A binder for this site on the DUF3237 family protein from Thiospirochaeta perfilievii faces a mixed surface. The target's strands expose nonpolar side chains next to polar ones, while neighboring loops present amides and charges that are costly to strip of water. All structures and binding effects described here are computed, not measured.

Target sequence: MEYMDNANWQEVIKIDVNITNIEKVESNNSQVVMISFDGTASGEFFNGSILPGAVDTQKQISDKMLSLSARYILSGKDFMDQNCKIFIENNGIVKEGDNIFYATPKILTDSTNLKWLESASLESHVIPHKNGVEVLIFSTQYK

Starting binder, a 63-residue minibinder: MRFYRFGPFYIYQTADGEFIVISPEGIEYDEDTGEVYVYDEDGEYVDDPELEEELADFFEEEQ

Here is the predicted structure of the unmutated complex.
């Protein structure tokens, strides 16, 4: 099988997510789960940590579908060693039976050096990891 | 309940408050005995009787 992340896709941020709390509300045919987390981020362009308040909200849409919405802020240093923050919003829908966790995150940052991430074509991959997950964010653009 | 959906994965919270992320591929169900066995991302057996019992109940309800 050919590697799908050819030379056009580059890992730009790796996020090691550690789950800290889970809260759930159920109603007759609906449920919402809020997953709190902390962790760190690393990579060629940015290194830092996840600020308090990071949460992934999962909603049952139907018997076989979940919507996911993760929102969090990273705080750290960009590749020019300047302090900055990166807001990430990652939304997706997962069907029952899916074993692939891909999504298209959106980024906002106060780093002038990383501003290109706000308009880049991004894809995130989520991989199970001890005590949480590893989130890999890939881009086809570097501008 | 200490067992949650997380996208295509499951999250189990142990009695100690730790979280284990479980891929469906790491769950084995023995239809003859009704027993469930769980393996982590490294293929190592997760020895947690409470998790096994909760998953067995889950599979019976899900058909």
């Amino acid at each position: 099988m050919e590697y799908m992340d050819n030379a056009n896709w580059q890992e730009v941020i790796k996020i090691d997510v550690n789950i800290t709390n889970i809260e759930k509300v159920e109603s007759n045919n609906s449920q919402v789960v809020m997953i709190s987390f902390d962790g760190t981020a690393s990579g060629e362009f940015f290194n830092g940590s996840i600020l308090p308040g990071a949460v992934d909200t999962q909603k049952q849409i139907s018997d076989k579908m979940l919507s996911l919405s993760a929102r969090y802020i990273l705080s750290g240093k960009d590749f020019m060693d300047q302090n900055c923050k990166i807001f990430i919003e990652n939304n997706g829908i997962v069907k029952e039976g899916d074993n692939i966790f891909y999504a298209t995150p959106k980024i906002l940052t106060d780093s002038t050096n990383l501003k290109w991430l706000e308009s880049a074509s991004l894809e995130s991959h989520v991989i199970p990891h001890k005590n949480g997950v590893e989130v890999l964010i890939f881009s086809t653009q570097y501008k | 309940m200490r067992f949650y959906r997380f996208g295509p994965f499951y999250i189990y919270q142990t009695a100690d408050g730790e979280f284990i992320v479980i891929s469906p591929e790491g769950i084995e169900y023995d239809e003859d005995t009704g027993e469930v066995y769980v393996y982590d991302e490294d293929g190592e057996y997760v020895d947690d009787p409470e998790l096994e019992e909760e998953l067995a109940d889950f599979f019976e309800e899900e058909q």

Each variant mutates the binder and is compared with the best design so far, which stays in place unless a variant outranks it.

## Variant 1: V21->P

Binder V21, in the third strand, rests against target P128 and G132. With V21->P, the design ranks lower. No reliable pose emerges, possibly because proline lacks a backbone NH and distorts the strand.

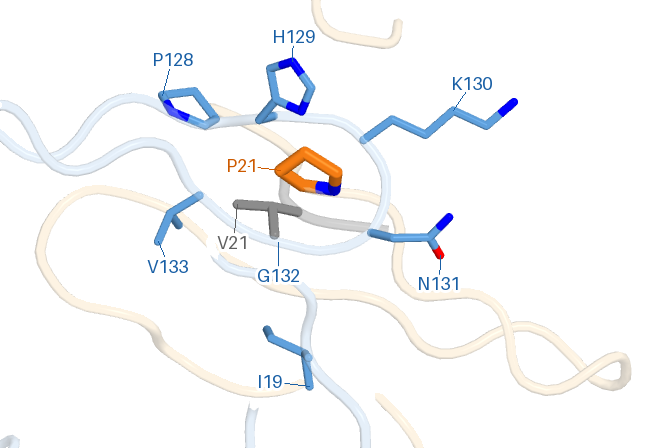
V21->P near target P128 and G132, with the old side chain gray, the new one orange and target residues blue. Each close-up shows one of several predicted models, with close polar atoms joined by dashes; the text goes by what most predictions agree on, which may be fewer bonds.

## Variant 2: E25->W

Binder loop residue E25 grazes target N99. E25->W is expected to hurt. The binding geometry becomes uncertain, and a bulky indole may be a poor match for this polar loop.

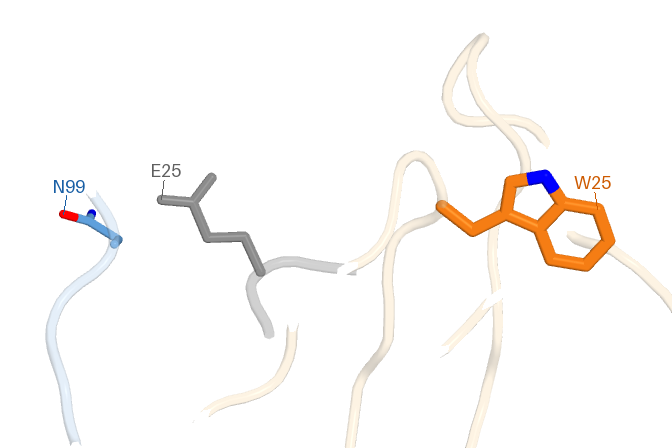
E25->W near target N99, with the variant overlaid on the earlier pose.

## Variant 3: E18->Q

E18, in the binder's third strand, lightly touches target N131. E18->Q leaves the ranking essentially unchanged and is not kept. Glutamine makes the same faint contact, suggesting that the charge matters little.

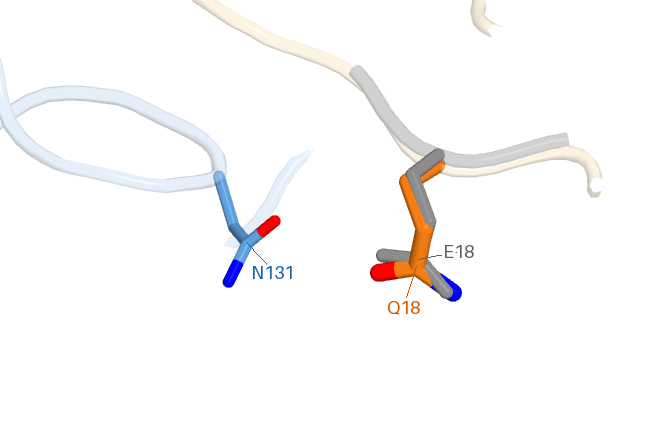
E18->Q beside target N131.

## Variant 4: I11->V

Binder I11, in the second strand, contacts target I19 and I22. The modelled interface improves with I11->V, which is carried forward.

Valine keeps the I22 contact but not the one with I19. Binder F6 now reaches target I19 and leaves F101, binder F9 gains target V133, and the backbone of binder R5 hydrogen-bonds to target Q58. Removing a methyl group may let the sheet settle more closely.

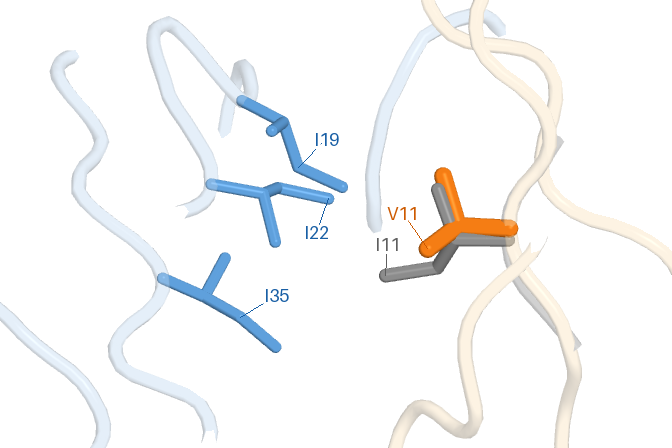
I11->V with target I19, I22 and I35.

## Variant 5: E18->I

Binder E18 now has no consistent target contact. E18->I gives a predicted loss, with no dependable pose. Contacts do not explain this, though the tolerance for glutamine suggests a preference for polar side chains.

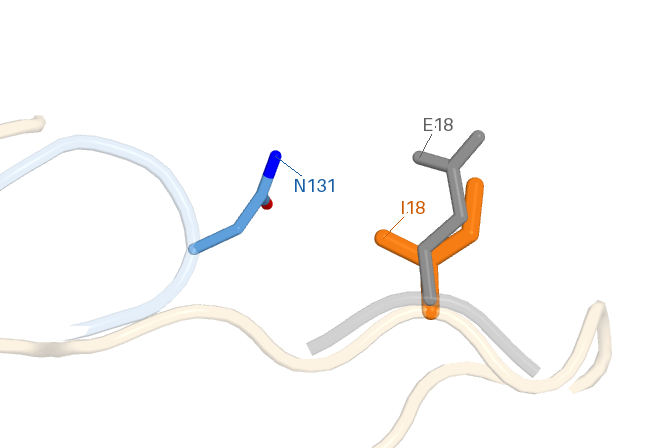
E18->I beside target N131.

## Variant 6: F19->T

Binder F19, in the third strand, lies across target I19, T20, N21 and I22. The F19->T variant ranks far lower. It cannot be placed with confidence, probably because small, polar threonine cannot replace the ring's broad nonpolar surface.

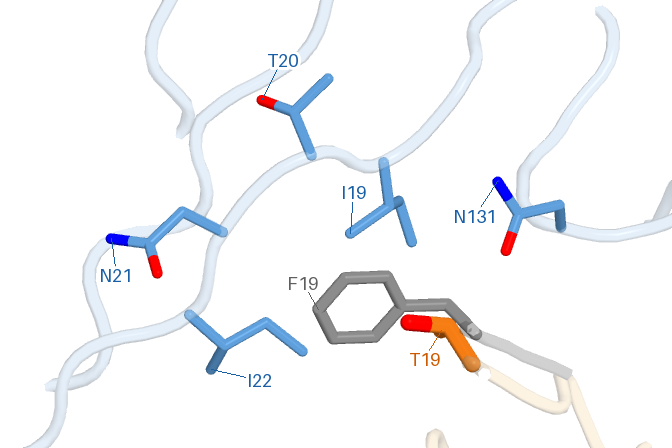
F19->T with target I19 to I22 and N131.

## Variant 7: V11->K

Binder V11 sits against target I22. V11->K brings a large predicted loss and no trustworthy pose. Lysine would put a long, charged side chain among the target's isoleucines, where it is likely to be poorly solvated.

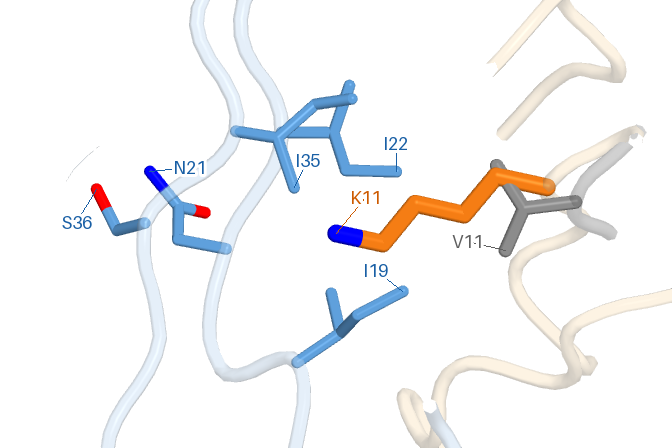
V11->K near target I19, I22 and I35, with the variant overlaid on the earlier pose.

## Variant 8: P8->I

P8, in the loop between the binder's first two strands, contacts target V94, N99 and F101. With P8->I, the modelled interface deteriorates.

Isoleucine keeps those contacts and adds target D98 and I100, while binder F19 gains a backbone hydrogen bond with target N131. However, binder R5 loses its hold on target Q58 and L66, and binder E25 loses a hydrogen bond it had formed with target N99. Proline may shape the turn in a way that outweighs the extra packing.

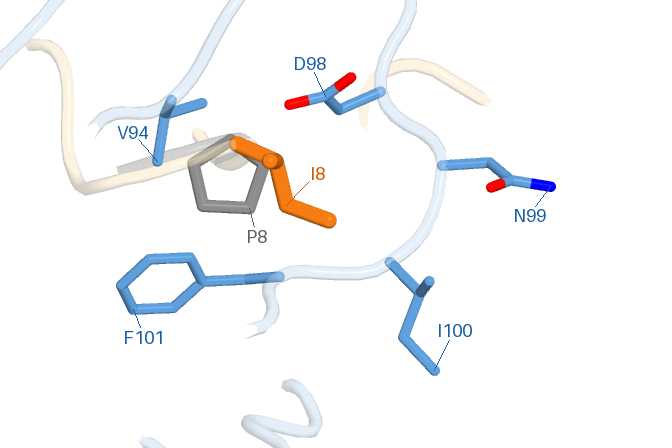
P8->I with target V94 and D98 to F101.

## Variant 9: F9->A

Binder F9, in the second strand, covers target V126, P128 and V133. F9->A is expected to hurt. The pose becomes doubtful, plausibly because a methyl group leaves this nonpolar patch unfilled.

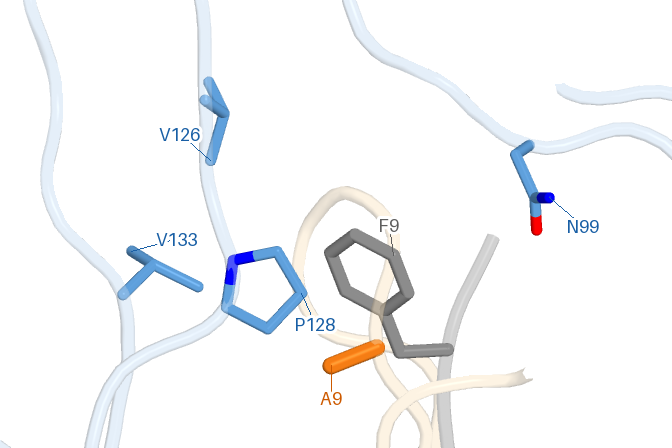
F9->A with target V126, P128 and V133.

## Variant 10: E60->A

E60, in the binder's helix, makes no lasting contact with the target. E60->A ranks lower and yields no reliable pose. The contacts offer no explanation.

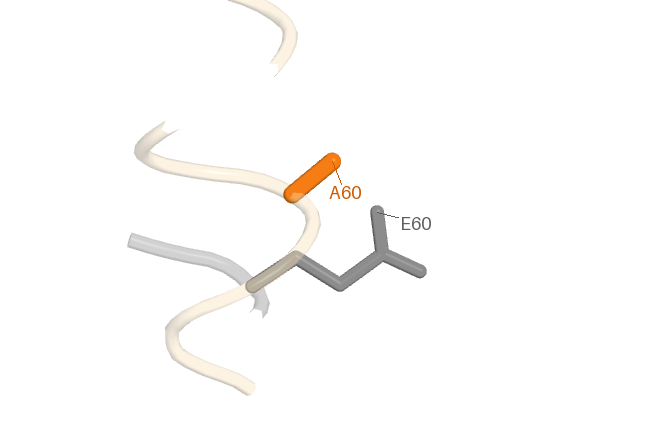
E60->A, with no target residue close enough to draw.

## Variant 11: R5->E

Binder R5, in the first strand, leans on target L66 and hydrogen-bonds to Q58 through its backbone. The charge reversal R5->E produces a predicted loss. Glutamate only brushes both residues, and the hydrogen bond disappears. Arginine's longer side chain may help hold the strand in position.

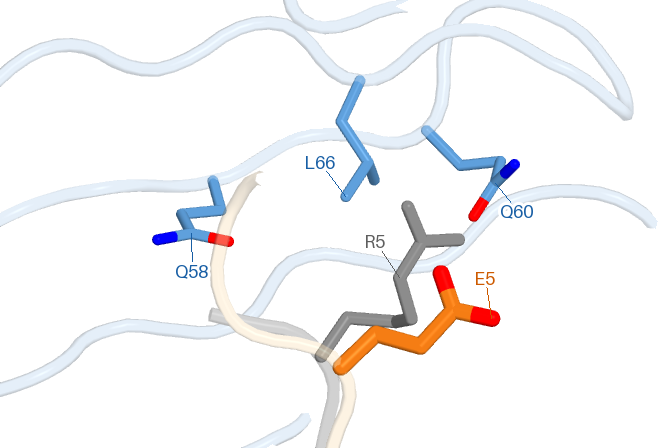
R5->E with target Q58, Q60 and L66.

## Variant 12: E25->Y

Binder E25 now touches and hydrogen-bonds to target N99. E25->Y is expected to hurt badly. As with tryptophan, no convincing pose is found, which suggests that this loop position accommodates aromatic bulk poorly.

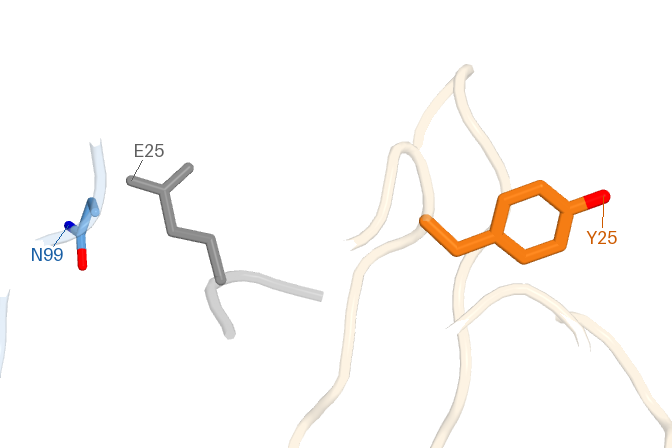
E25->Y near target N99, with the variant overlaid on the earlier pose.

## Variant 13: V21->Y

Binder V21 still rests on target P128 and G132. The modelled interface deteriorates sharply with V21->Y, and the placement is unreliable. Tyrosine is probably too large to sit so near the target's loop. Together with the proline result, this points to a compact residue with an ordinary backbone.

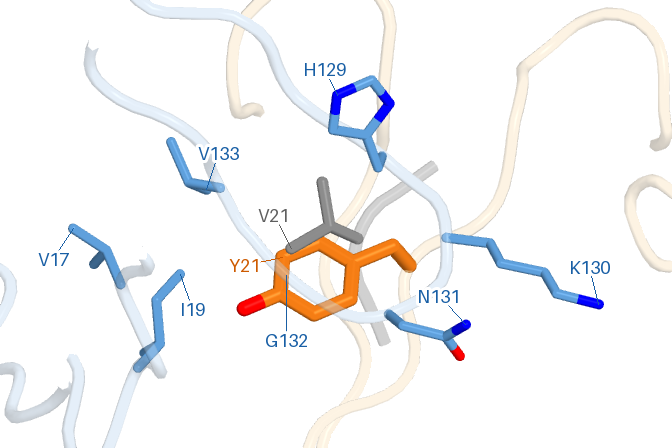
V21->Y with target I19 and H129 to V133.

## Variant 14: E41->A

Binder loop residue E41, initially hydrogen-bonded to the backbone of target K130, now only skims that residue. E41->A ranks far higher and joins I11->V in the best design so far.

Alanine nestles against target P128 and H129. Binder D40 and V21 both gain contact with target K130, and V21 forms a backbone-to-backbone hydrogen bond with it. Removing the carboxylate apparently lets the loops approach more closely. Binder E25 lets go of target N99, so that interaction seems dispensable.

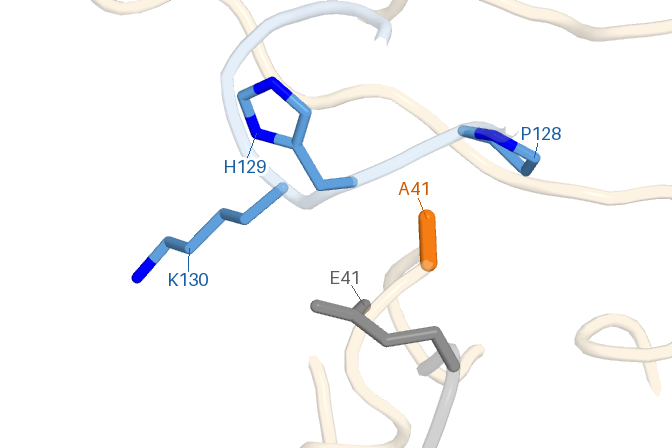
E41->A with target P128, H129 and K130.

## Variant 15: F19->V

Binder F19 spans target I19 to I22, and its backbone now hydrogen-bonds to target N131. F19->V causes a large predicted loss.

Valine retains I19, I22 and the hydrogen bond but misses T20 and N21. Binder E18 gains a salt bridge to target K130, while binder R5 loses its bond to Q58, P8 its contact with I100, and V11 a regained contact with I19. Since valine and threonine both fare poorly, nonpolar character alone seems insufficient, and the ring's reach probably matters.

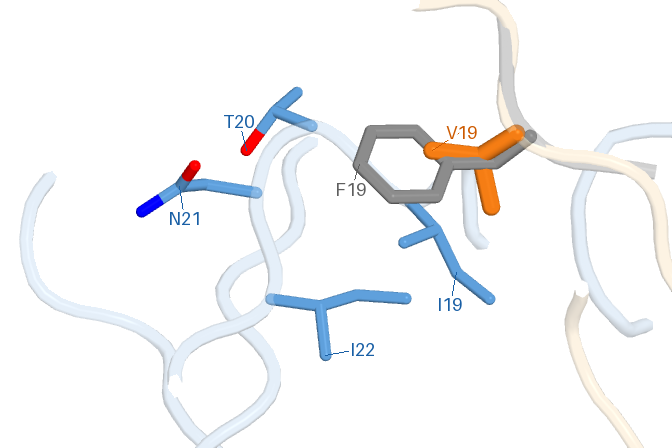
F19->V with target I19, T20, N21 and I22.

## Variant 16: D40->H

Binder loop residue D40 lies against target K130. With D40->H, the design ranks much lower. Histidine still touches K130, but binder V21 no longer packs against it, and the links from binder R5 to target Q58 and binder P8 to target I100 are lost. A small, acidic side chain may suit the neighboring lysine better.

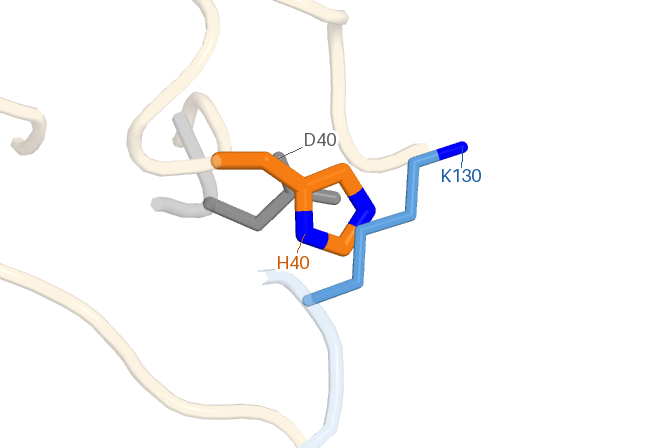
D40->H beside target K130.

## Variant 17: F59->L

F59, in the binder's helix, has no steady contact with the target. F59->L gives a predicted gain and is kept. Leucine also stays off the target, but binder F6 gains target L68 while binder P8 loses target I100. The effect is presumably indirect, perhaps through packing within the binder.

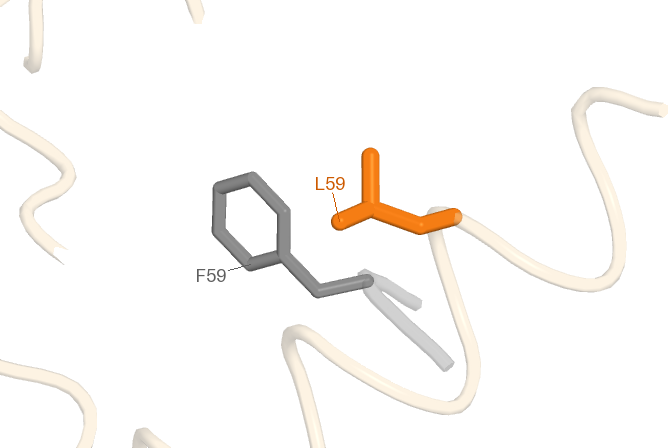
F59->L, with the old binder overlaid on the new pose and no target residue close enough to draw.

## The final design

The best design overall carries I11->V/E41->A/F59->L. It ranks far higher than the start, and its interface is predicted with confidence.

Final sequence: MRFYRFGPFYVYQTADGEFIVISPEGIEYDEDTGEVYVYDADGEYVDDPELEEELADFLEEEQ

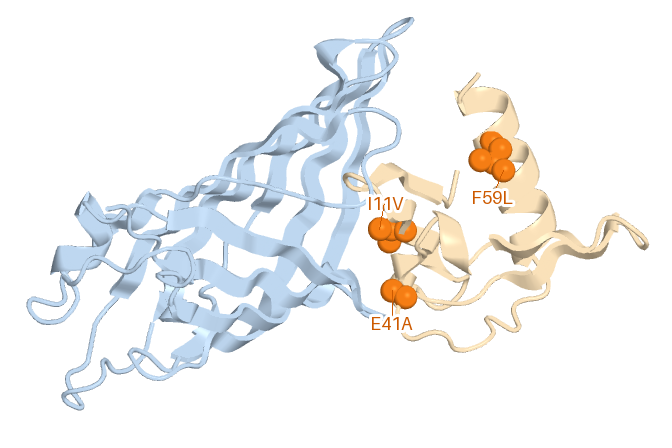
The final complex, with the target pale blue, the binder pale orange and the mutated side chains as orange spheres.

## What the target wants

The predictions favor a nonpolar sheet face with carefully sized side chains. Aromatic rings suit binder position 19, across target I19 to I22, and position 9, over target P128 and V133. Position 11 favors valine against the target's isoleucines. Binder Y4 covers target I22 and K24, and binder F6 meets target I19, I35, L68 and V133, although neither was mutated. Binder R5 and P8 are favored around the turn, where the backbones of R5 and G7 hydrogen-bond to target Q58.

At target P128 to G132, the models favor a close approach: valine at binder position 21, aspartate at 40 and alanine at 41, with backbone hydrogen bonds to target K130 and N131. Position 18 appears best kept polar. In the binder's helix, L59 and E60 are favored for reasons the contacts leave open.

The predictions argue against shrinking the rings at binder positions 9 and 19, lysine at 11, glutamate at 5, proline at 21, and bulkier rings at 21, 25 or 40.